Changing a minibinder against a DUF6396 protein

The target is a DUF6396 domain-containing protein from Massilia.

Target sequence: MALAGAYLKAERCDAEEAMVMCAYKQGHGPAAYDLGVTARLFKNFAAALEYYQAGTRFGSKESAAALMFIFDTEEWSLRDKQDQVALREIGIMPDTERKSRYDQISDALDLNPDLKLIRLDQVLPLPPAELPTWKGIQDVIEPDPEGPPSY

Starting binder sequence: MFKAMIYILQGVIDQLDYEEKIKKFKRLDDIFIANDEEGLKELVAEIKEEYGDILEAAMKKFEEEHN

Co-folded model of the target and the binder:
Amino acid sequence: MALAGAYLKAERCDAEEAMVMCAYKQGHGPAAYDLGVTARLFKNFAAALEYYQAGTRFGSKESAAALMFIFDTEEWSLRDKQDQVALREIGIMPDTERKSRYDQISDALDLNPDLKLIRLDQVLPLPPAELPTWKGIQDVIEPDPEGPPSY
Amino acid sequence: MFKAMIYILQGVIDQLDYEEKIKKFKRLDDIFIANDEEGLKELVAEIKEEYGDILEAAMKKFEEEHN
């Protein structure tokens, strides 16, 4: 029946998202960023933050910048009012310190996209977790291995 | 200015069909993250040509919400 054909064509968007999701699960930073952008477009801000956080761990400077802008006070003044309400409902508020930390991480990834940010969640746990103190970006970065670099 | 137009175009893009919405939003977001003023001018010109009435309404809504 022609009706079944119409339903199959409508599901093509789901197939494209599944392919990006596969790359994300493999640790692909640009895929995580893309999922975050898509989640934000459809107003799923909780998912967007999770994807951007994962993307930052994967070395995506764009994901770190996106998180920086989410906490930026000046961006909040320009943001659609309904989006502000949705962000507040999941515990997101303007936060100068979180903005500053993500800004520093974004700059570091711009210079060296191979940084290992294994302690990202310890220095920048997503709200509603409280923001712990840190000594600087060195608290996020894995120390160099002893001797020559290895992969 | 630059950032205001980013949020105005987001309002336009939110009203588009699913496939167009995703493509234009990803492009807009790349422009925003890179602070790409020339890319923004190009996207504005395209949206004005294709969706001029929607763009004008989005600009009025932005002014009302941020006056």

All structures and binding effects described here are computed, and none has been measured.

1. What happens if the starting binder, our first reference, takes Y7F in helix 1 and H66G in helix 4? Predicted affinity decreases. Binder Y7 hydrogen-bonds to target E75 and rests against L78 and R79, while binder H66 touches target L78 and hydrogen-bonds to the backbone of S77. Neither replacement side chain can make such a bond, but the new design cannot be placed reliably, and either change could be responsible.

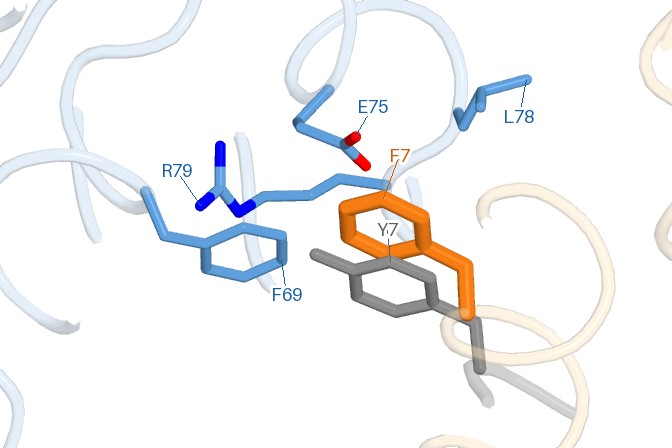
Y7F near target F69, E75, L78 and R79, with the old side chain gray, the new one orange and target residues blue. Throughout, dashed lines are the polar contacts of just the one model drawn; a bond that most other predictions lack is treated as absent in the text.

2. Does it matter if D29E lengthens an acidic side chain in helix 2? The change is predicted to be tolerated, with no clear gain, so the reference stays. Like aspartate, glutamate lies against target V37 and forms a salt bridge with R40. It loses the hydrogen bond to target Y33, apparently at little net cost.

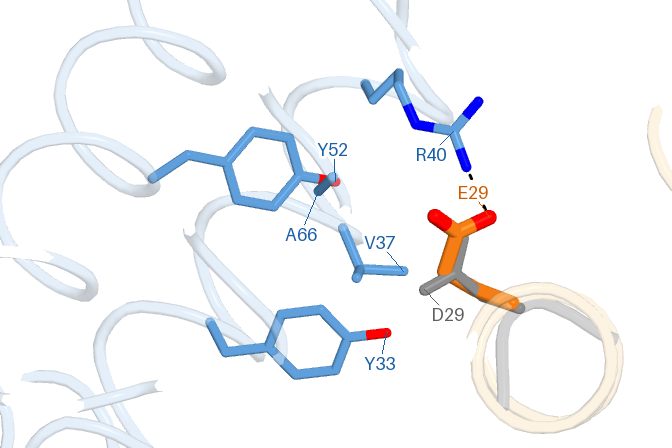
D29E beside target Y33, V37 and R40.

3. How does the binder fare with K3R in helix 1 together with H66N? It comes out behind in the prediction. Binder K3 forms a salt bridge with target E75 and also touches L78. Arginine keeps the charge in a broader shape, while asparagine at binder position 66 stays polar but gives up the ring that meets target L78. With no dependable model of the complex, their effects cannot be separated.

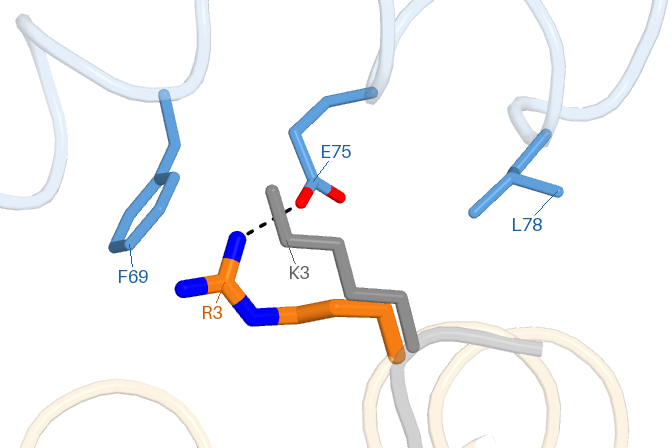
K3R with target F69, E75 and L78.

4. What about I33K in helix 2, paired with H66I? This design is a poorer predicted binder. Binder I33 makes a nonpolar contact with target F69, where a charged lysine may fit less well. Isoleucine at binder position 66 has no side-chain group to bond with the backbone of target S77. Both explanations are tentative, since the design's position on the target is uncertain.

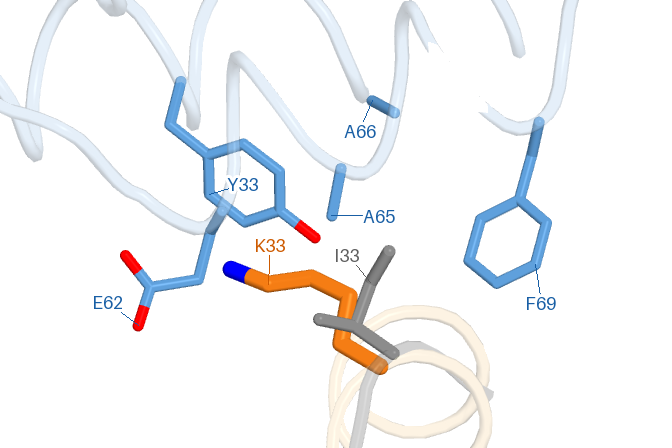
I33K, overlaid on the earlier design's pose, among target Y33, E62, A65, A66 and F69.

5. And if I33K is combined with D14A in helix 1? The pair is computed to be unfavorable, and no reliable pose emerges. Alanine cannot keep the salt bridge from binder D14 to target K43. I33K has now appeared twice in designs that fall behind, which casts suspicion on lysine near target F69, but each time another change could explain the result.

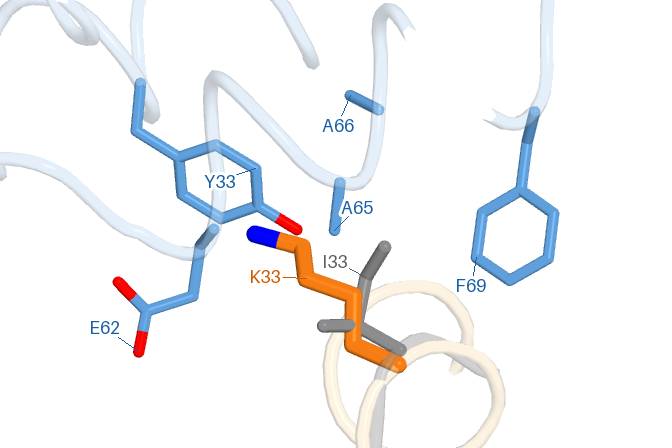
I33K superimposed on the earlier pose, near target Y33, E62, A65, A66 and F69.

6. What does Y7F do alone? Predicted affinity is about level, and the reference is kept. Phenylalanine lacks the hydroxyl that bonds to target E75 but retains a ring that could cover L78 and R79. The pose is too uncertain to confirm this. Still, the result suggests that the loss in design 1 came from H66G or from the combination.

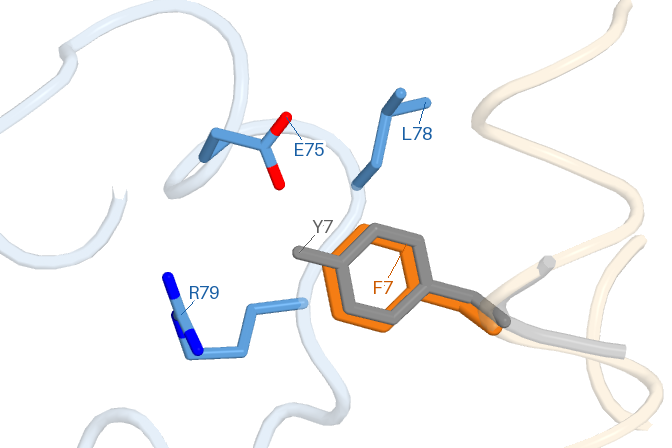
Y7F next to target E75, L78 and R79.

7. Can H66Y substitute one ring for another in helix 4? The swap is predicted to be damaging, and the binder no longer settles convincingly on the target. Tyrosine is longer than histidine and places its polar group elsewhere, so it may miss the backbone of target S77. Glycine, asparagine and isoleucine also appeared here in designs that fell behind, consistent with a need for histidine's particular geometry.

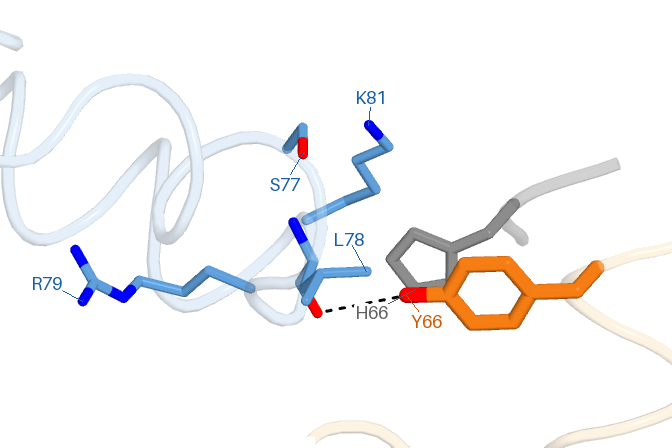
H66Y near target S77, L78, R79 and K81.

8. What follows from D29Y together with E65D in helix 4? Predicted affinity falls. Tyrosine removes the binder's charge opposite target R40 and may crowd the space by Y33 and V37. Binder E65 sits near the like-charged target D80, and aspartate keeps that negative charge. The new contacts are unresolved, so neither change can be singled out.

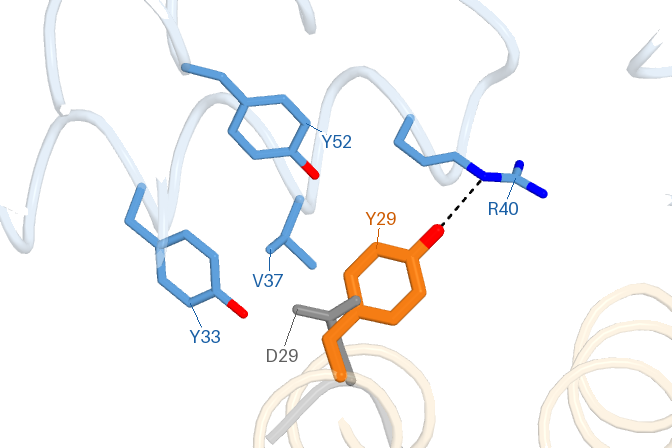
D29Y among target Y33, V37, R40 and Y52.

9. How does F25Y, which adds a hydroxyl in helix 2, compare? It makes a poorer predicted binder, without a trustworthy pose. Binder F25 nestles against V37, R40 and L41 on a target helix. A plausible reading is that this largely nonpolar patch offers the hydroxyl too little room or no bonding partner.

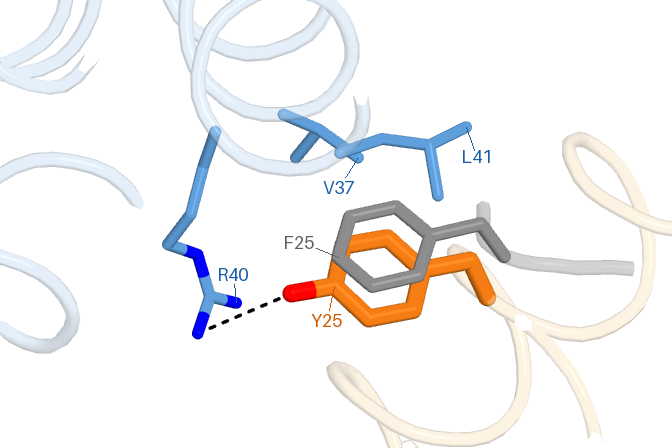
F25Y against target V37, R40 and L41.

10. What if D29S puts a small, neutral side chain in helix 2? Predicted affinity increases, and this design becomes the reference. Serine still touches target V37 but gives up the salt bridge to R40 and the hydrogen bond to Y33. Meanwhile, binder I33 gains a contact with target A66. Since both acidic residues did less well at position 29, a smaller, uncharged one may let the helix seat better, outweighing the lost bonds.

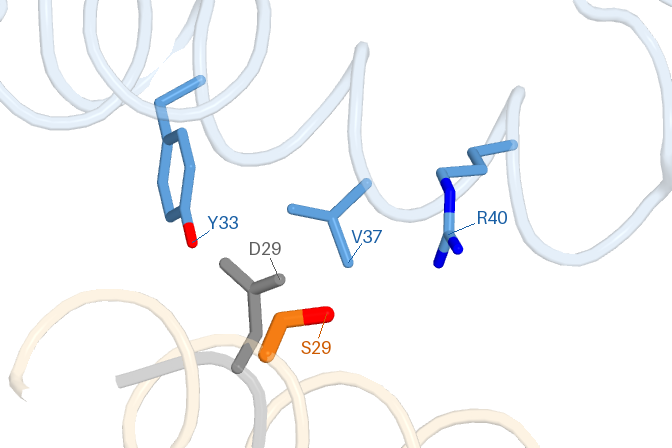
D29S beside target Y33, V37 and R40.

11. With S29 in place, what is the effect of E65D alone? It is computed to be neutral and is not kept. The shorter side chain is still negative and still close to target D80, so any repulsion probably persists. This points toward D29Y as the trouble in design 8, although the reference has since changed.

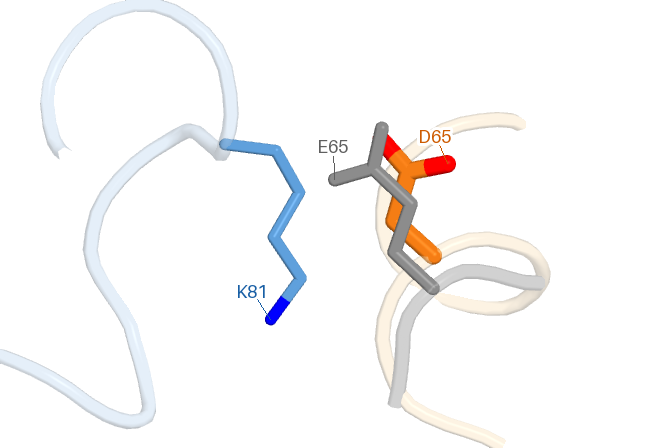
E65D near target K81.

12. How does F25Y behave in the binder that carries S29? It comes out behind in the prediction again, with its placement in doubt. In this reference, binder F25 lies on target V37 and L41, both hydrophobic. The same result in two backgrounds supports the inference that this patch prefers a ring with no polar tip.

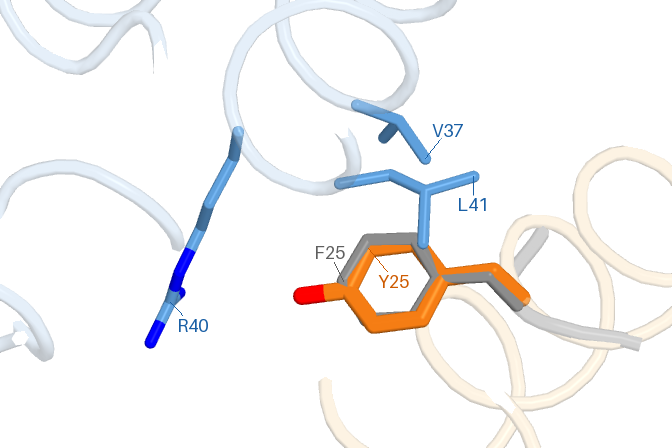
F25Y with target V37, R40 and L41.

13. What do Y7E and E65Q do together? They are predicted to be damaging. Glutamine removes the binder's negative charge near target D80, which might be expected to help. Glutamate, however, replaces the ring on target L78 and R79 and could bring a like charge toward E75. That makes Y7E the likelier cause, though it is not tested alone and the pose is unclear.

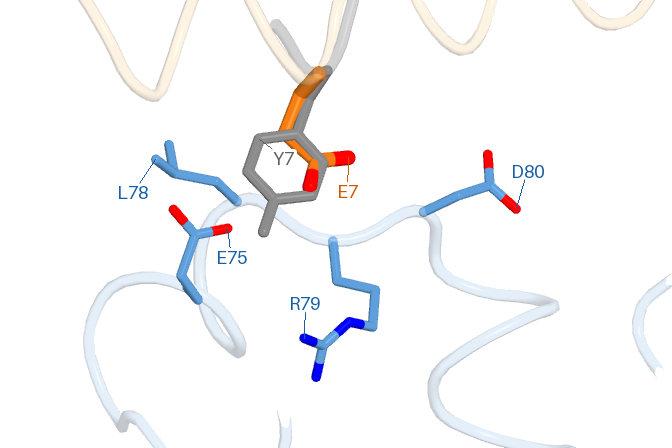
Y7E near target E75, L78, R79 and D80.

14. Where do two leucines, E19L in helix 2 and F62L in helix 4, leave the design? It lands far behind in the prediction, with no reliable placement. Binder E19 has no consistent contact with the target, whereas binder F62 leans on target L78. Leucine at 62 may weaken that packing or the binder's own core, but the contacts alone do not explain so large a loss.

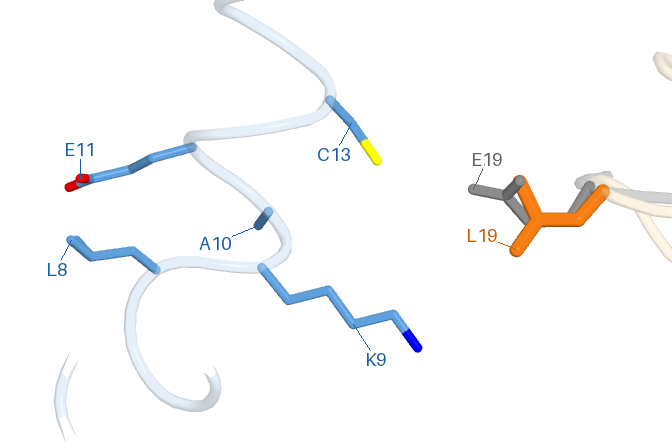
E19L with target L8, K9, A10, E11 and C13.

15. What does a positive charge do in helix 1, with Y7K? Predicted affinity decreases sharply. Lysine could in principle pair with target E75, but it lacks the flat surface that tyrosine lays on L78 and R79, and it may be repelled by R79. No firm pose shows which applies. With phenylalanine tolerated and glutamate part of a design that fell behind, the ring seems to be what counts at binder position 7.

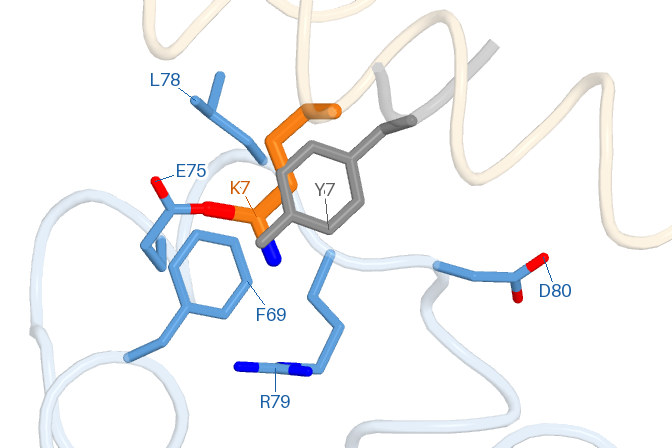
Y7K among target F69, E75, L78, R79 and D80.

16. What comes of trimming a helix 2 side chain with K26A? The result is a much poorer predicted binder whose position on the target is uncertain. Binder K26 both presses against target D34 and forms a salt bridge with it. Alanine has neither the reach nor the charge, which suggests that this pairing is an important anchor.

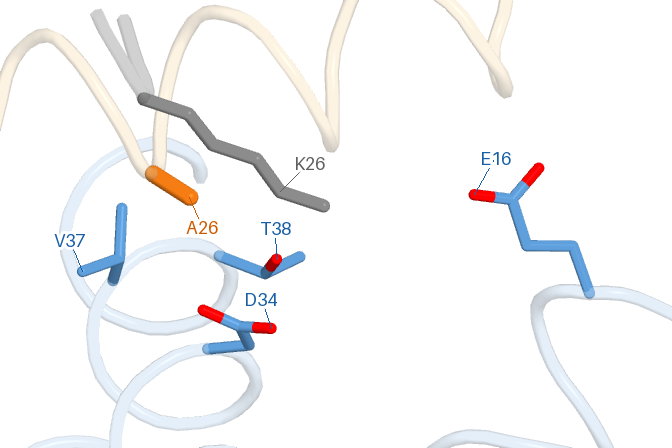
K26A near target E16, D34, V37 and T38.

17. How do the neighboring helix 2 changes F32Q and I33V turn out? Predicted affinity increases greatly, and the design becomes the reference. Binder Q32 keeps phenylalanine's contact with target F69 and turns a simple contact with E75 into a hydrogen bond. Binder V33 retains target E62, A65 and A66, trading F69 for Y33. Elsewhere, binder K3 shifts its packing from target E75 to E74, binder Y7 adds a hydrogen bond to target R79, and binder K26 reaches target Y33. A polar partner for E75 and a smaller neighbor may improve the overall fit, but neither change can be credited alone.

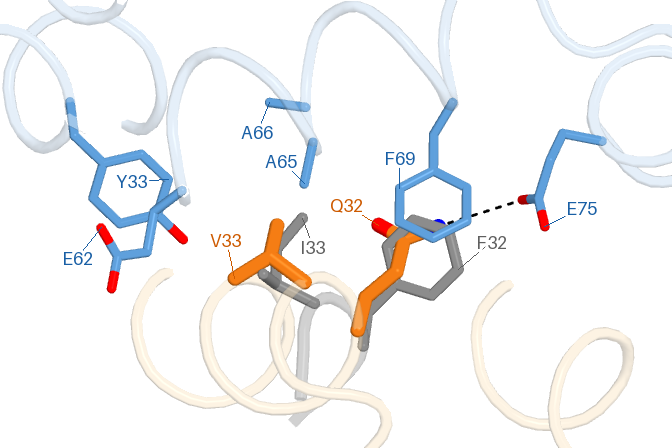
F32Q and I33V with target Y33, E62, A65, A66, F69 and E75.

18. Does V44T in helix 3 make a difference? It is predicted to be tolerated but brings no clear benefit, and the reference stays. Neither valine nor the similarly shaped threonine makes a consistent contact with the target, which probably explains the indifference.

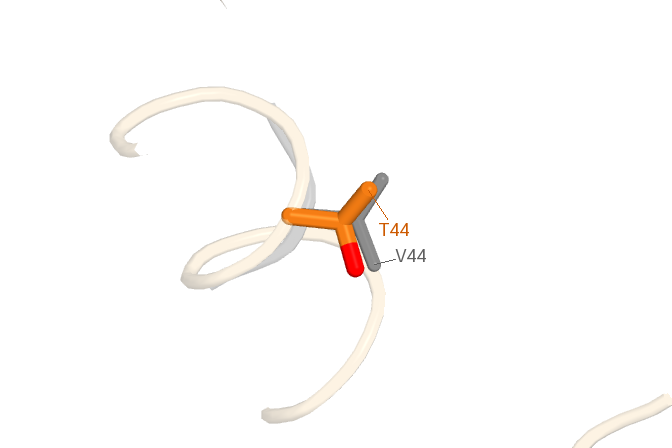
V44T, with no target residue close enough to be drawn.

The best design overall is design 17, carrying D29S, F32Q and I33V. It is a far better predicted binder than the start, and its interface is modelled with confidence.

Final binder sequence: MFKAMIYILQGVIDQLDYEEKIKKFKRLSDIQVANDEEGLKELVAEIKEEYGDILEAAMKKFEEEHN

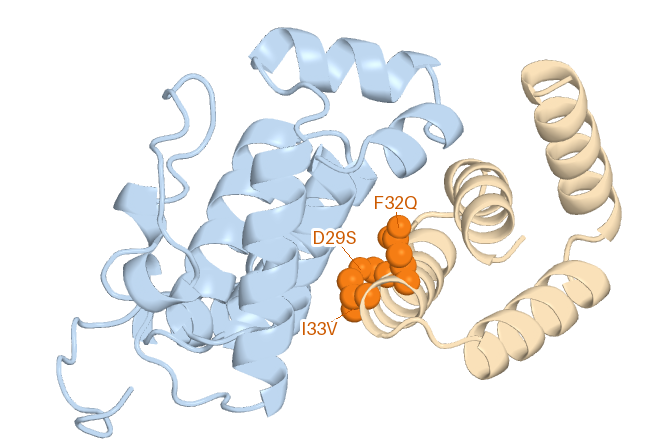
The whole final complex, with the target pale blue, the binder pale orange and side chains that differ from the start as orange spheres.

Along binder helix 2, the predictions favor phenylalanine at 25 on target V37, R40 and L41, lysine at 26 for target D34, and a small, neutral serine at 29, which in the final model hydrogen-bonds to target Y33. They also favor glutamine at 32 together with valine at 33, the first bonding to target E75 and the second fitting against Y33, E62, A65 and A66. Binder Y18, K21 and I22 cover target L41 and F42, though they were never varied.

Around target E75 to R79, the predictions favor an aromatic ring at binder position 7 and histidine at 66 for the backbone of S77. Binder K3 pairs with target D72, E74 and E75, binder D14 with target K43, and binder F62 rests on target L78. These three seem worth keeping, although none was changed alone.

The predictions argue against a hydroxyl on the ring at binder position 25, alanine at 26, lysine at 7 and tyrosine at 66. With less certainty, they also discourage glutamate at 7, a bulky ring at 29 and lysine at 33.